# Mutating a minibinder against a DUF4160 protein

The target is a DUF4160 domain-containing protein from Pseudomonadota, and the starting design is a 90-residue helical minibinder. All structures and outcomes here are computed, and none comes from an experiment.

Target sequence: MPTIVKLGNIAIRMFANDHNPPHFHIVSGKQQMSVLLSDFSPLVGSMNRKSLAIALEWAAQNKGRLNDEWQRLNP

Starting design: LSEEEIMREVIRELAEEIMEFLRRRGVPEDDVEAFRSAVLTVAKYAGWTPSNAHRAARFIGSLVRHFVDVDEEEMERAALEFIRRKLAAR

Backbone model:
Amino acid sequence: MPTIVKLGNIAIRMFANDHNPPHFHIVSGKQQMSVLLSDFSPLVGSMNRKSLAIALEWAAQNKGRLNDEWQRLNP
Amino acid sequence: LSEEEIMREVIRELAEEIMEFLRRRGVPEDDVEAFRSAVLTVAKYAGWTPSNAHRAARFIGSLVRHFVDVDEEEMERAALEFIRRKLAAR
Repeated sequence: MPTIVKLGNIAIRMFANDHNPPHFHIVSGKQQMSVLLSDFSPLVGSMNRKSLAIALEWAAQNKGRLNDEWQRLNP
Repeated sequence: LSEEEIMREVIRELAEEIMEFLRRRGVPEDDVEAFRSAVLTVAKYAGWTPSNAHRAARFIGSLVRHFVDVDEEEMERAALEFIRRKLAAR
């Protein structure tokens, strides 16, 4: 599973050959959470509040890059 | 002001209301500020307008439940009502 970016102890990752709708994962230590690309809604899992906020801020600023990576990994 | 700028201003007002709600529920100030920062940053890039206000409400409802124990659907409805009321007052 490729890591798109590392933000200190937070990784944003994306699976290849995954199911729609487009989503990414936030990973921090043992915590993991999935997030929709379309509206940045947290879906499944848990994440500490500060790491969640940091990841969402980065994702909002990098939406195009995340969309491009989804298409590469999930043609 | 563009429709997106109007929405960002309404979302700022909503975020302040929710921050007070979080404080009353005992959320530490650092986490309250993290909530505010995430909401305002997402609002800046999300392309929310009055015509798609339901998207802003959905994001808010789904985010708030990770800060305090609330019903996501009820929070989403309350957020949408707030947004629509503020838009109507303009």

The binder docks mainly through two helices. Helix 2 runs along a target helix, with Asp31 forming salt bridges to the target's Arg49 and Lys50, and Ala38, Thr41 and Tyr45 following the stretch from target Ala53 to Gln61. Helix 3 sets Phe59, Ser62, Leu63, His66 and Phe67 against a largely hydrophobic surface that includes target Phe40, Pro42, Leu52 and Leu56.

Each mutant is built from the best binder so far, called the parent, and compared with it.

1. Do D31E and A34P strengthen binding? Result: No, predicted binding gets weaker. Glu31 keeps the salt bridge to target Arg49 but loses the one to Lys50. The binder's hydrogen bonding to target Glu57 also changes, with Ala38 letting go and Thr41 joining in. Proline lacks the backbone NH a helix needs, so Pro34 may distort helix 2.

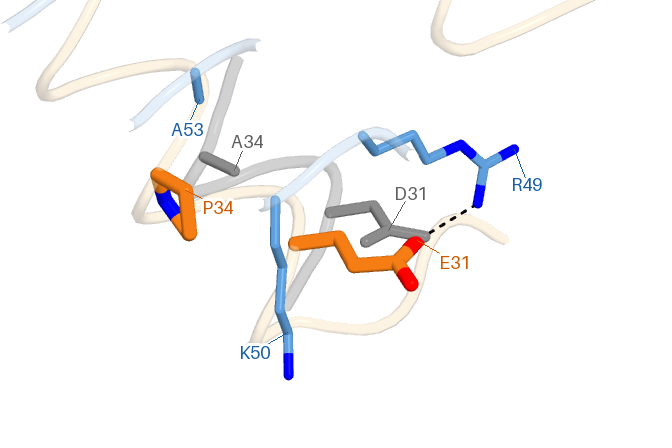
D31E and A34P near target Arg49, Lys50 and Ala53, with old side chains gray, new ones orange and target residues blue. The close-ups each come from a single predicted structure, whose polar contacts are dashed; the discussion ignores those that don't recur across predictions.

2. How does the T41K, Y45Q mutant stack up against the parent? Result: Far behind it in predicted binding. Both helix 2 positions lose their packing on target Gln61, leaving Lys41 against Glu57 and Gln45 against Ala60. Flexible polar chains probably cover this helix face less well than threonine and an aromatic ring.

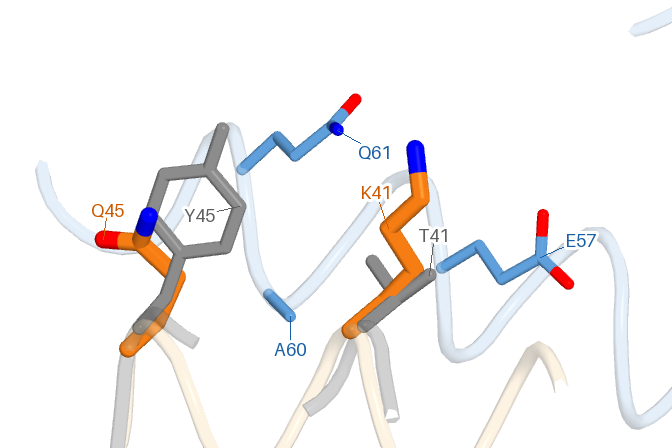
Y45Q and T41K with target Glu57, Ala60 and Gln61.

3. Do V27W, D31Y and A34M do anything to binding at all? Result: Yes, they weaken it greatly in the model. The binder shifts, and neither Trp27 in the loop nor Tyr31 in helix 2 holds the old contact with target Arg49. Met34 only grazes target Ser38 and Asp39. The added bulk may be too much for this end of the interface.

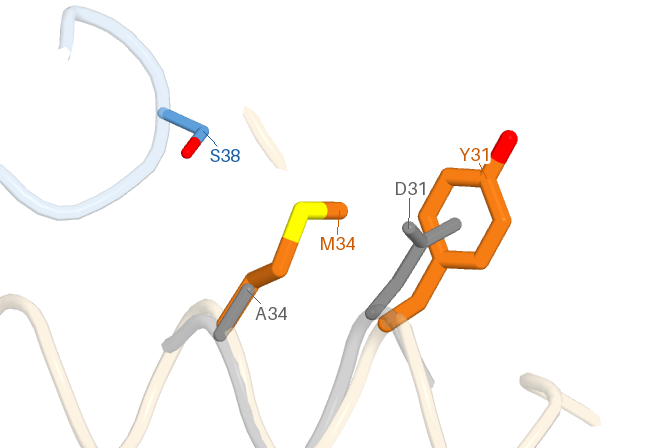
A34M and D31Y with target Ser38, the old binder superimposed on the new pose.

4. Do D31Y and R58T weaken binding? Result: Yes, predicted binding falls sharply. The mutant has no reliable placement on the target. Tyr31 removes the negative charge facing target Arg49 and Lys50, while Thr58 removes a positive charge on helix 3 near target Asp39. Either could matter.

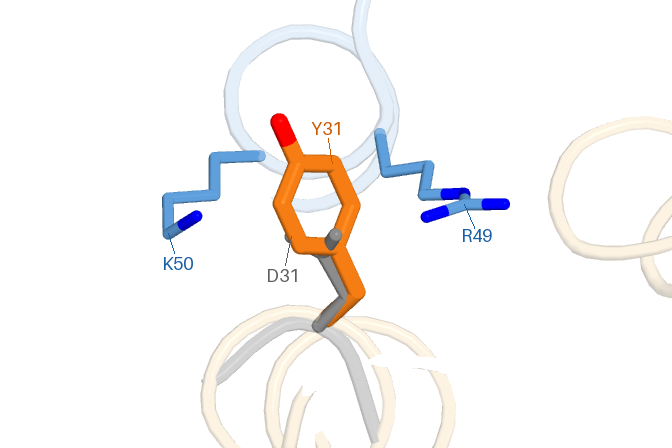
D31Y with target Arg49 and Lys50, the mutant overlaid on the parent's pose.

5. Do A46Y, F59E and F67L strengthen or weaken the complex? Result: They are predicted to weaken it severely. No convincing docked structure emerges. F59E is a natural suspect, since it puts a charge where a ring rested on the target's hydrophobic Phe40 and Leu56. But the mutant also enlarges loop position 46 and removes the ring lying against target Arg49.

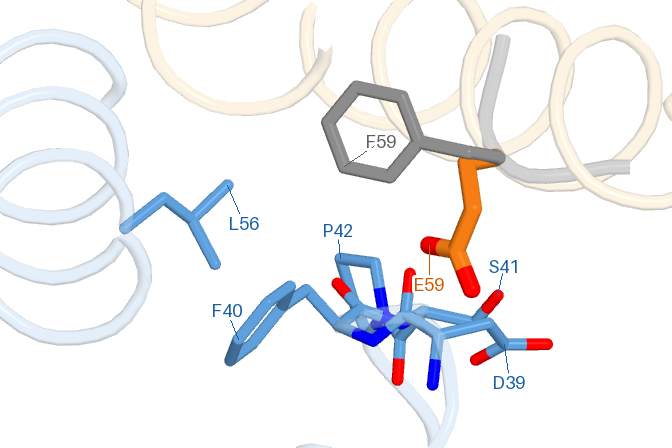
F59E with target Asp39, Phe40, Ser41, Pro42 and Leu56, the mutant overlaid on the parent's pose.

6. Do A34F and F67L improve binding? Result: No, it is expected to be much weaker. The binder's position becomes uncertain. Ala34 only skims target Ala53 and Glu57, but a ring there may crowd the target helix. Leu67 also lacks the flat face that Phe67 offers target Arg49.

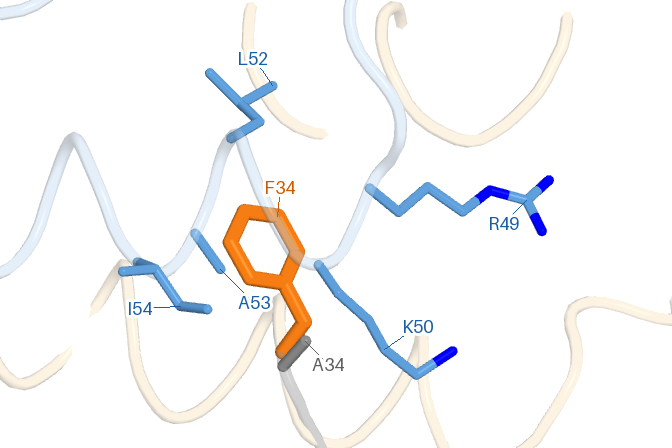
A34F with target Arg49, Lys50, Leu52, Ala53 and Ile54, the mutant overlaid on the parent's pose.

7. How does the A56P, S62R mutant compare with the parent? Result: It comes out ahead in predicted binding. On helix 3, Ser62 simply rested on target Ser41, whereas the longer Arg62 hydrogen-bonds to it and also reaches Pro42. Position 56 makes no lasting target contact before or after, so any effect of the proline is probably indirect. This mutant becomes the parent.

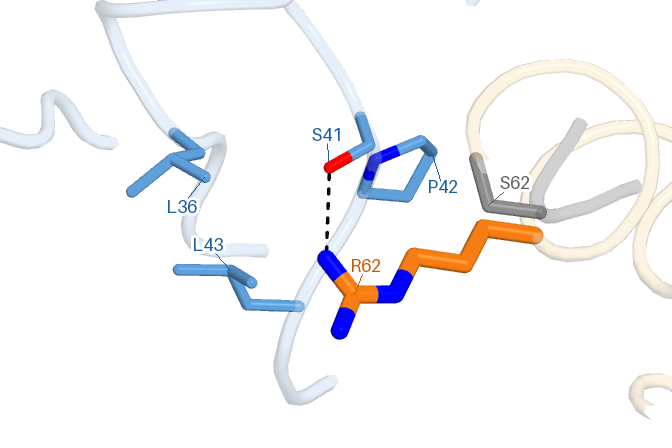
S62R with target Leu36, Ser41, Pro42 and Leu43.

8. Do D31Q and H66M make any difference to binding? Result: Not really, the prediction is about neutral. Gln31 trades its salt bridges for a hydrogen bond to target Arg49. Met66 keeps histidine's packing on target Met33 and Leu52 but loses Pro42. Elsewhere, the binder's Ala46 gains contact with target Phe40 and Lys63, while Arg62 loses its hydrogen bond. Gains and losses may cancel, and the parent stays.

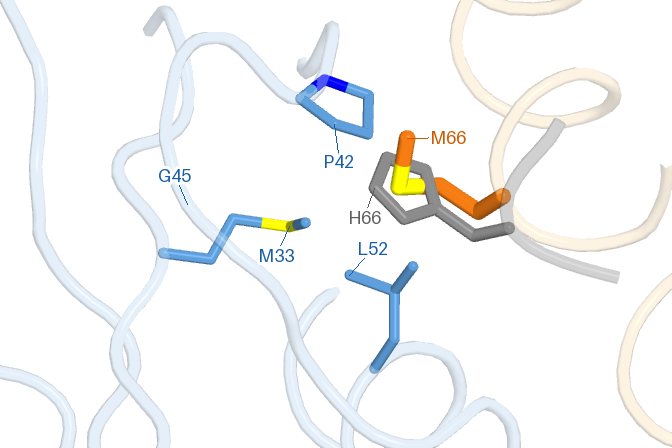
H66M with target Met33, Pro42, Gly45 and Leu52.

9. Do W48F, R55L and R62A weaken binding? Result: No, they strengthen it in the model. Phe48 in the loop and Leu55 on helix 3 both settle against target Asp39, where their predecessors had no stable contact. Ala62 gives up the hydrogen bond but still touches target Ser41 and Pro42, so arginine appears dispensable there.

The binder's Arg58 now hydrogen-bonds to target Ser38, and its Ala46 meets target Phe40 and Lys63. A closer fit around this target loop may explain the gain, though no single mutation can be credited. All three carry forward into the new parent.

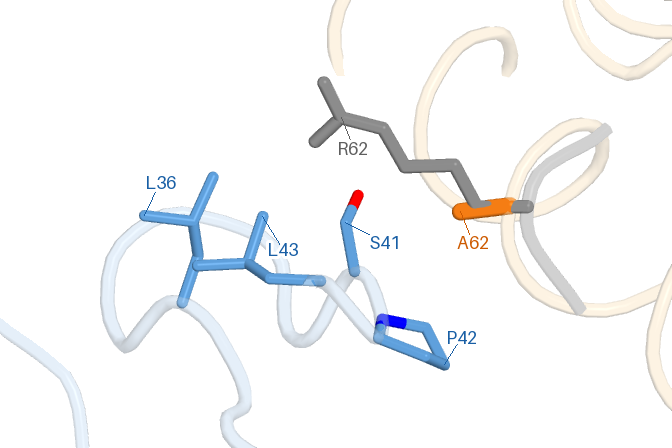
R62A with target Leu36, Ser41, Pro42 and Leu43.

10. Do Y45I, R58W and L63F tighten or loosen the complex? Result: They loosen it greatly, by prediction. The mutant finds no dependable pose. It gives up the Tyr45 ring on target Ala60 and Gln61, along with the Arg58 side chain that bonds to target Ser38 and Asp39. Phe63 may also be too bulky against target Leu52.

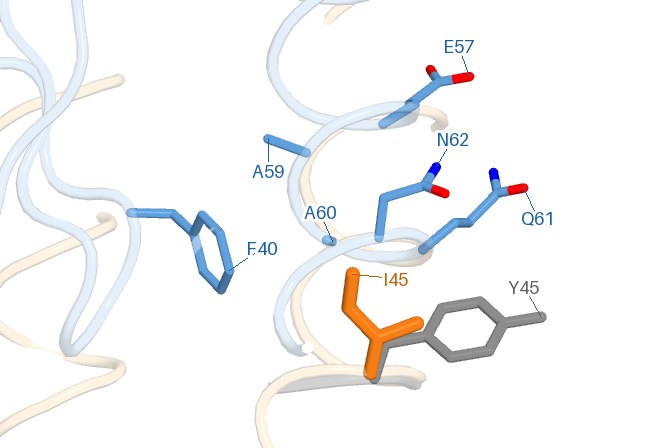
Y45I with target Phe40, Glu57, Ala59, Ala60, Gln61 and Asn62, the mutant overlaid on the parent's pose.

11. Do G47A, F48Y and L63V strengthen binding? Result: No, computed binding gets much weaker. The shorter Val63 touches target Pro42 instead of Leu52, possibly leaving a hydrophobic gap. Tyr48 gains a hydrogen bond to the backbone of target Asp39, but the binder's Arg58 loses its bond to target Ser38. Replacing Gly47 may also strain the binder's loop.

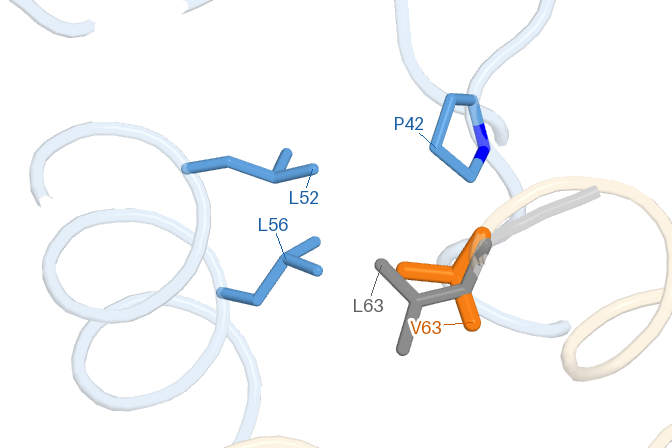
L63V with target Pro42, Leu52 and Leu56.

12. How does the D31G, A38V, F67Y mutant measure up? Result: It is predicted to fall far behind the parent. Gly31 loses both salt bridges, while Tyr67 keeps its contacts with target Arg49. Val38 adds packing on target Leu56, yet the binder's Thr41 leaves target Gln61. A branched side chain at 38 may nudge the two helices apart.

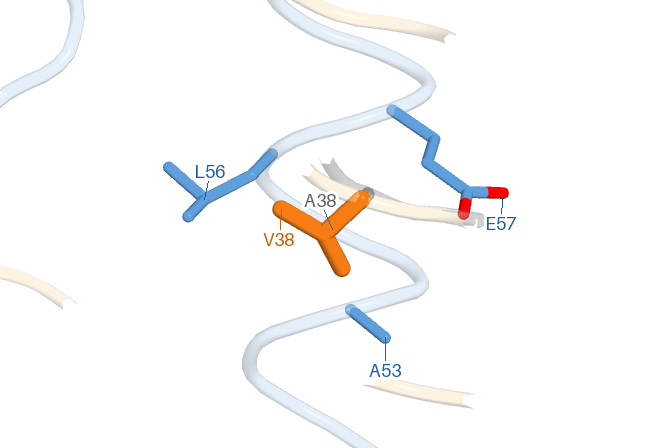
A38V with target Ala53, Leu56 and Glu57.

13. Do A38K and V42I affect binding? Result: Yes, predicted binding suffers badly. The model cannot place the binder with confidence. In the parent, Ala38 sits against target Ala53, and Val42 against target Phe40 and Ala60. Both mutations enlarge these helix 2 side chains, probably overfilling a close fit, and lysine adds a charge that is hard to bury.

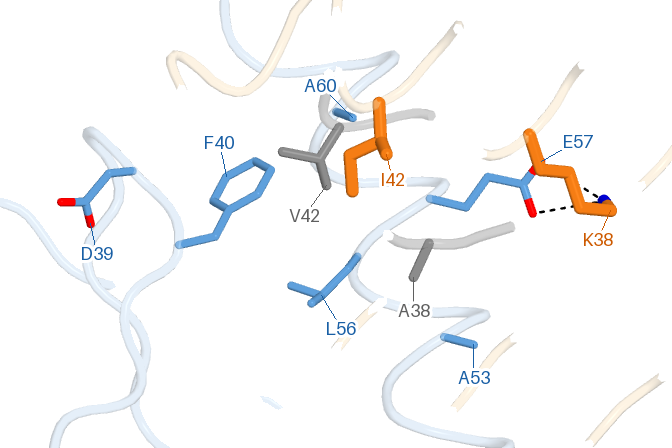
V42I and A38K with target Asp39, Phe40, Ala53, Leu56, Glu57 and Ala60.

14. Do D31K and F48Y weaken binding? Result: Yes, in the model they do. The binder docks differently, with Lys31 forming a salt bridge to target Asp39 and Tyr48 hydrogen-bonding to target Glu57. Repulsion from the target's Arg49 and Lys50 could be what drives the lysine away from its old site.

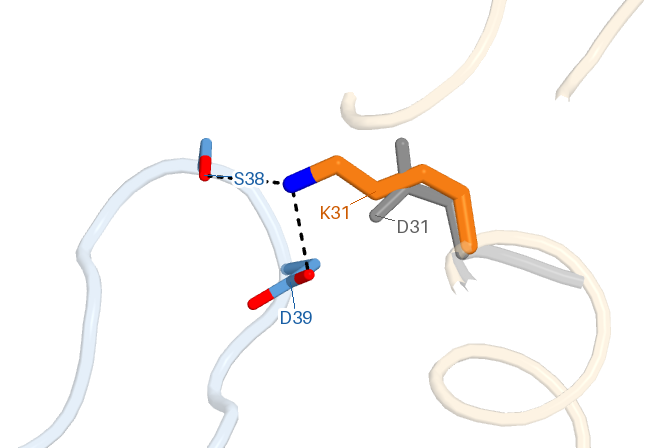
D31K with target Ser38 and Asp39, the old binder superimposed on the new pose.

15. Do D31T and A46E strengthen or weaken the complex? Result: They are expected to weaken it greatly. Thr31 still touches target Arg49 but forms no salt bridges. Glu46 gains one with target Lys63, yet the binder's Phe48, Arg58 and Ala62 lose contacts with target Asp39, Ser38 and Pro42, respectively. A larger, charged residue beside target Phe40 may unsettle the fit along that loop.

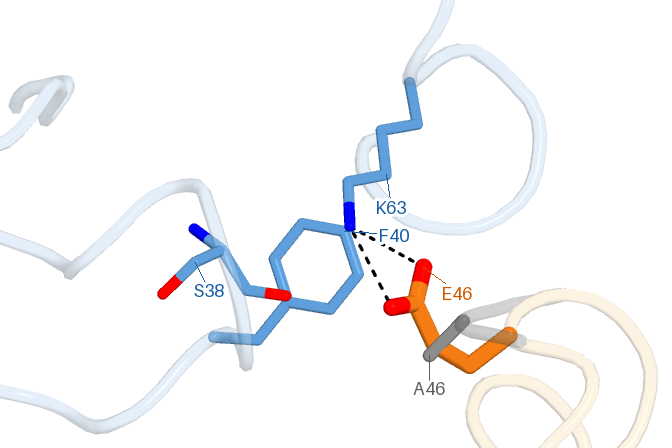
A46E with target Ser38, Phe40 and Lys63.

16. Do A46Q, R58Q and F59Y strengthen binding? Result: No, predicted binding drops steeply. No trustworthy pose remains, so the cause is uncertain. Gln58 cannot make arginine's salt bridge to target Asp39, while Gln46 and Tyr59 both bring polar groups to positions that lay against target Phe40.

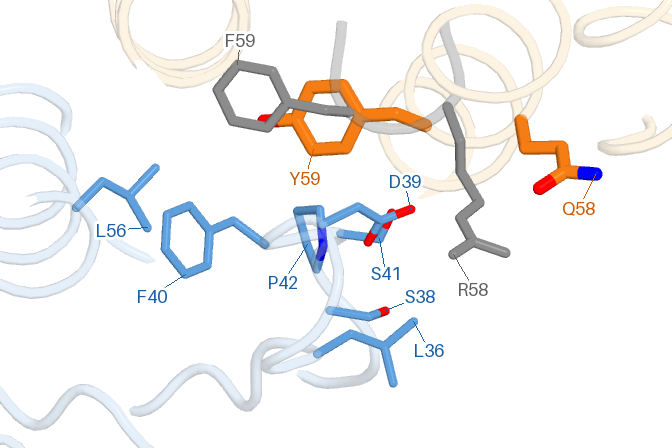
F59Y and R58Q with target Leu36, Ser38, Asp39, Phe40, Ser41, Pro42 and Leu56.

17. How does the A38I, R65Y mutant stack up against the parent? Result: Behind it in computed binding. Ile38 reaches target Leu52 and Leu56 as well as Ala53, but the binder's Asp31, Thr41 and Leu63 lose links to target Lys50, Gln61 and Leu52, respectively. As with valine, extra bulk at 38 seems to displace its neighbors. Tyr65 on helix 3 loses arginine's faint contact with target Leu43.

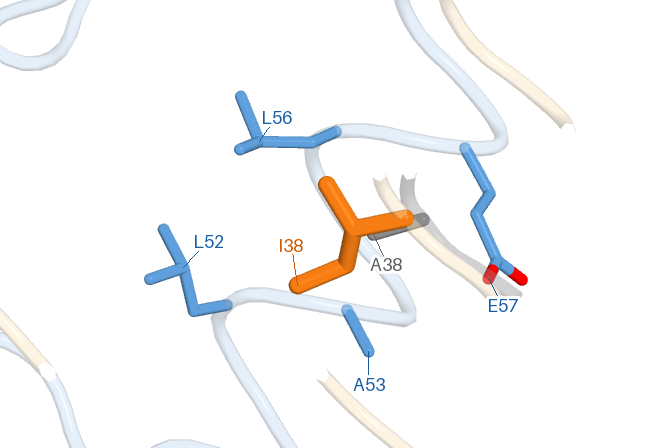
A38I with target Leu52, Ala53, Leu56 and Glu57.

18. Do D30N, D31G and L55A do anything to binding at all? Result: Not really, predicted binding is about the same. Asn30 leaves target Lys50, Gly31 forms no salt bridges, and Ala55 only brushes target Asp39. The contacts don't explain why these losses cost so little. They appear dispensable, which suggests that D31G was not the main problem in mutant 12. The parent stays.

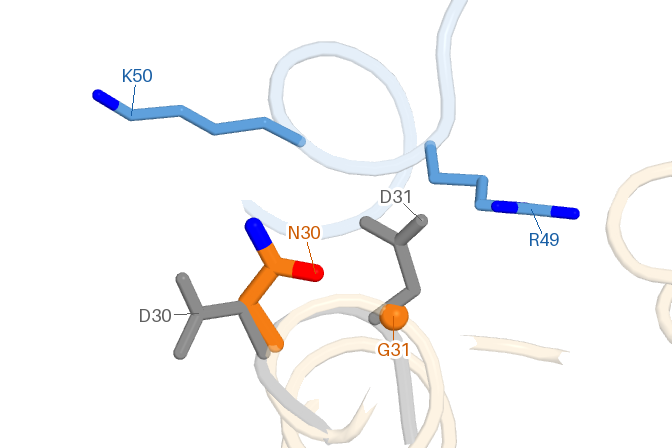
D31G and D30N with target Arg49 and Lys50.

The best design overall is mutant 9, which differs from the start by W48F, R55L, A56P and S62A. Its interface is modelled with confidence, and it is predicted to bind far better than the starting design.

Final design: LSEEEIMREVIRELAEEIMEFLRRRGVPEDDVEAFRSAVLTVAKYAGFTPSNAHLPARFIGALVRHFVDVDEEEMERAALEFIRRKLAAR

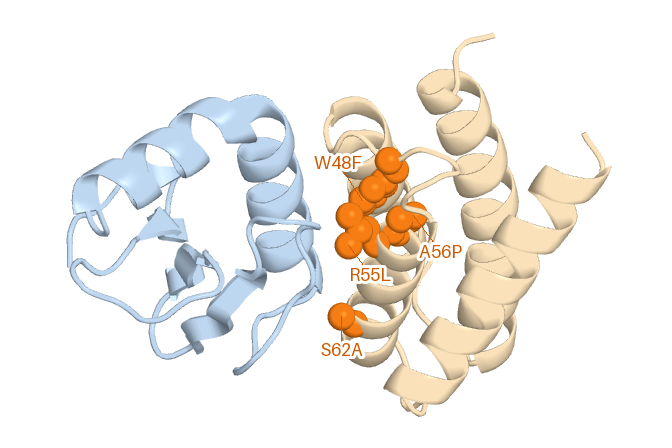
The whole final complex, with the target pale blue, the binder pale orange and side chains that differ from the start as orange spheres.

So what does this target want? Every mutant combines changes, so preferences at single positions are inferences. The predictions favor hydrophobic cover for target Phe40 and Leu52, supplied by the binder's Val42, Phe59 and Leu63. They also favor keeping Thr41 and Tyr45 along the target helix, and Phe67 against target Arg49. Binder positions 34, 38 and 46 do best as alanine.

Around target Ser38 and Asp39, the favored arrangement is Arg58 for polar bonds, with Phe48 packing nearby. There is more freedom at binder position 55 (leucine or alanine), 62 (alanine or arginine) and 66 (histidine or methionine). Asp31 complements the target's positive patch, but glutamine and glycine both appear in mutants that hold level.

The predictions argue against bulk or positive charge at 31, larger side chains at 34, 38 and 46, and polar replacements for Phe59. On this target, a new contact often comes at the expense of the fit around it.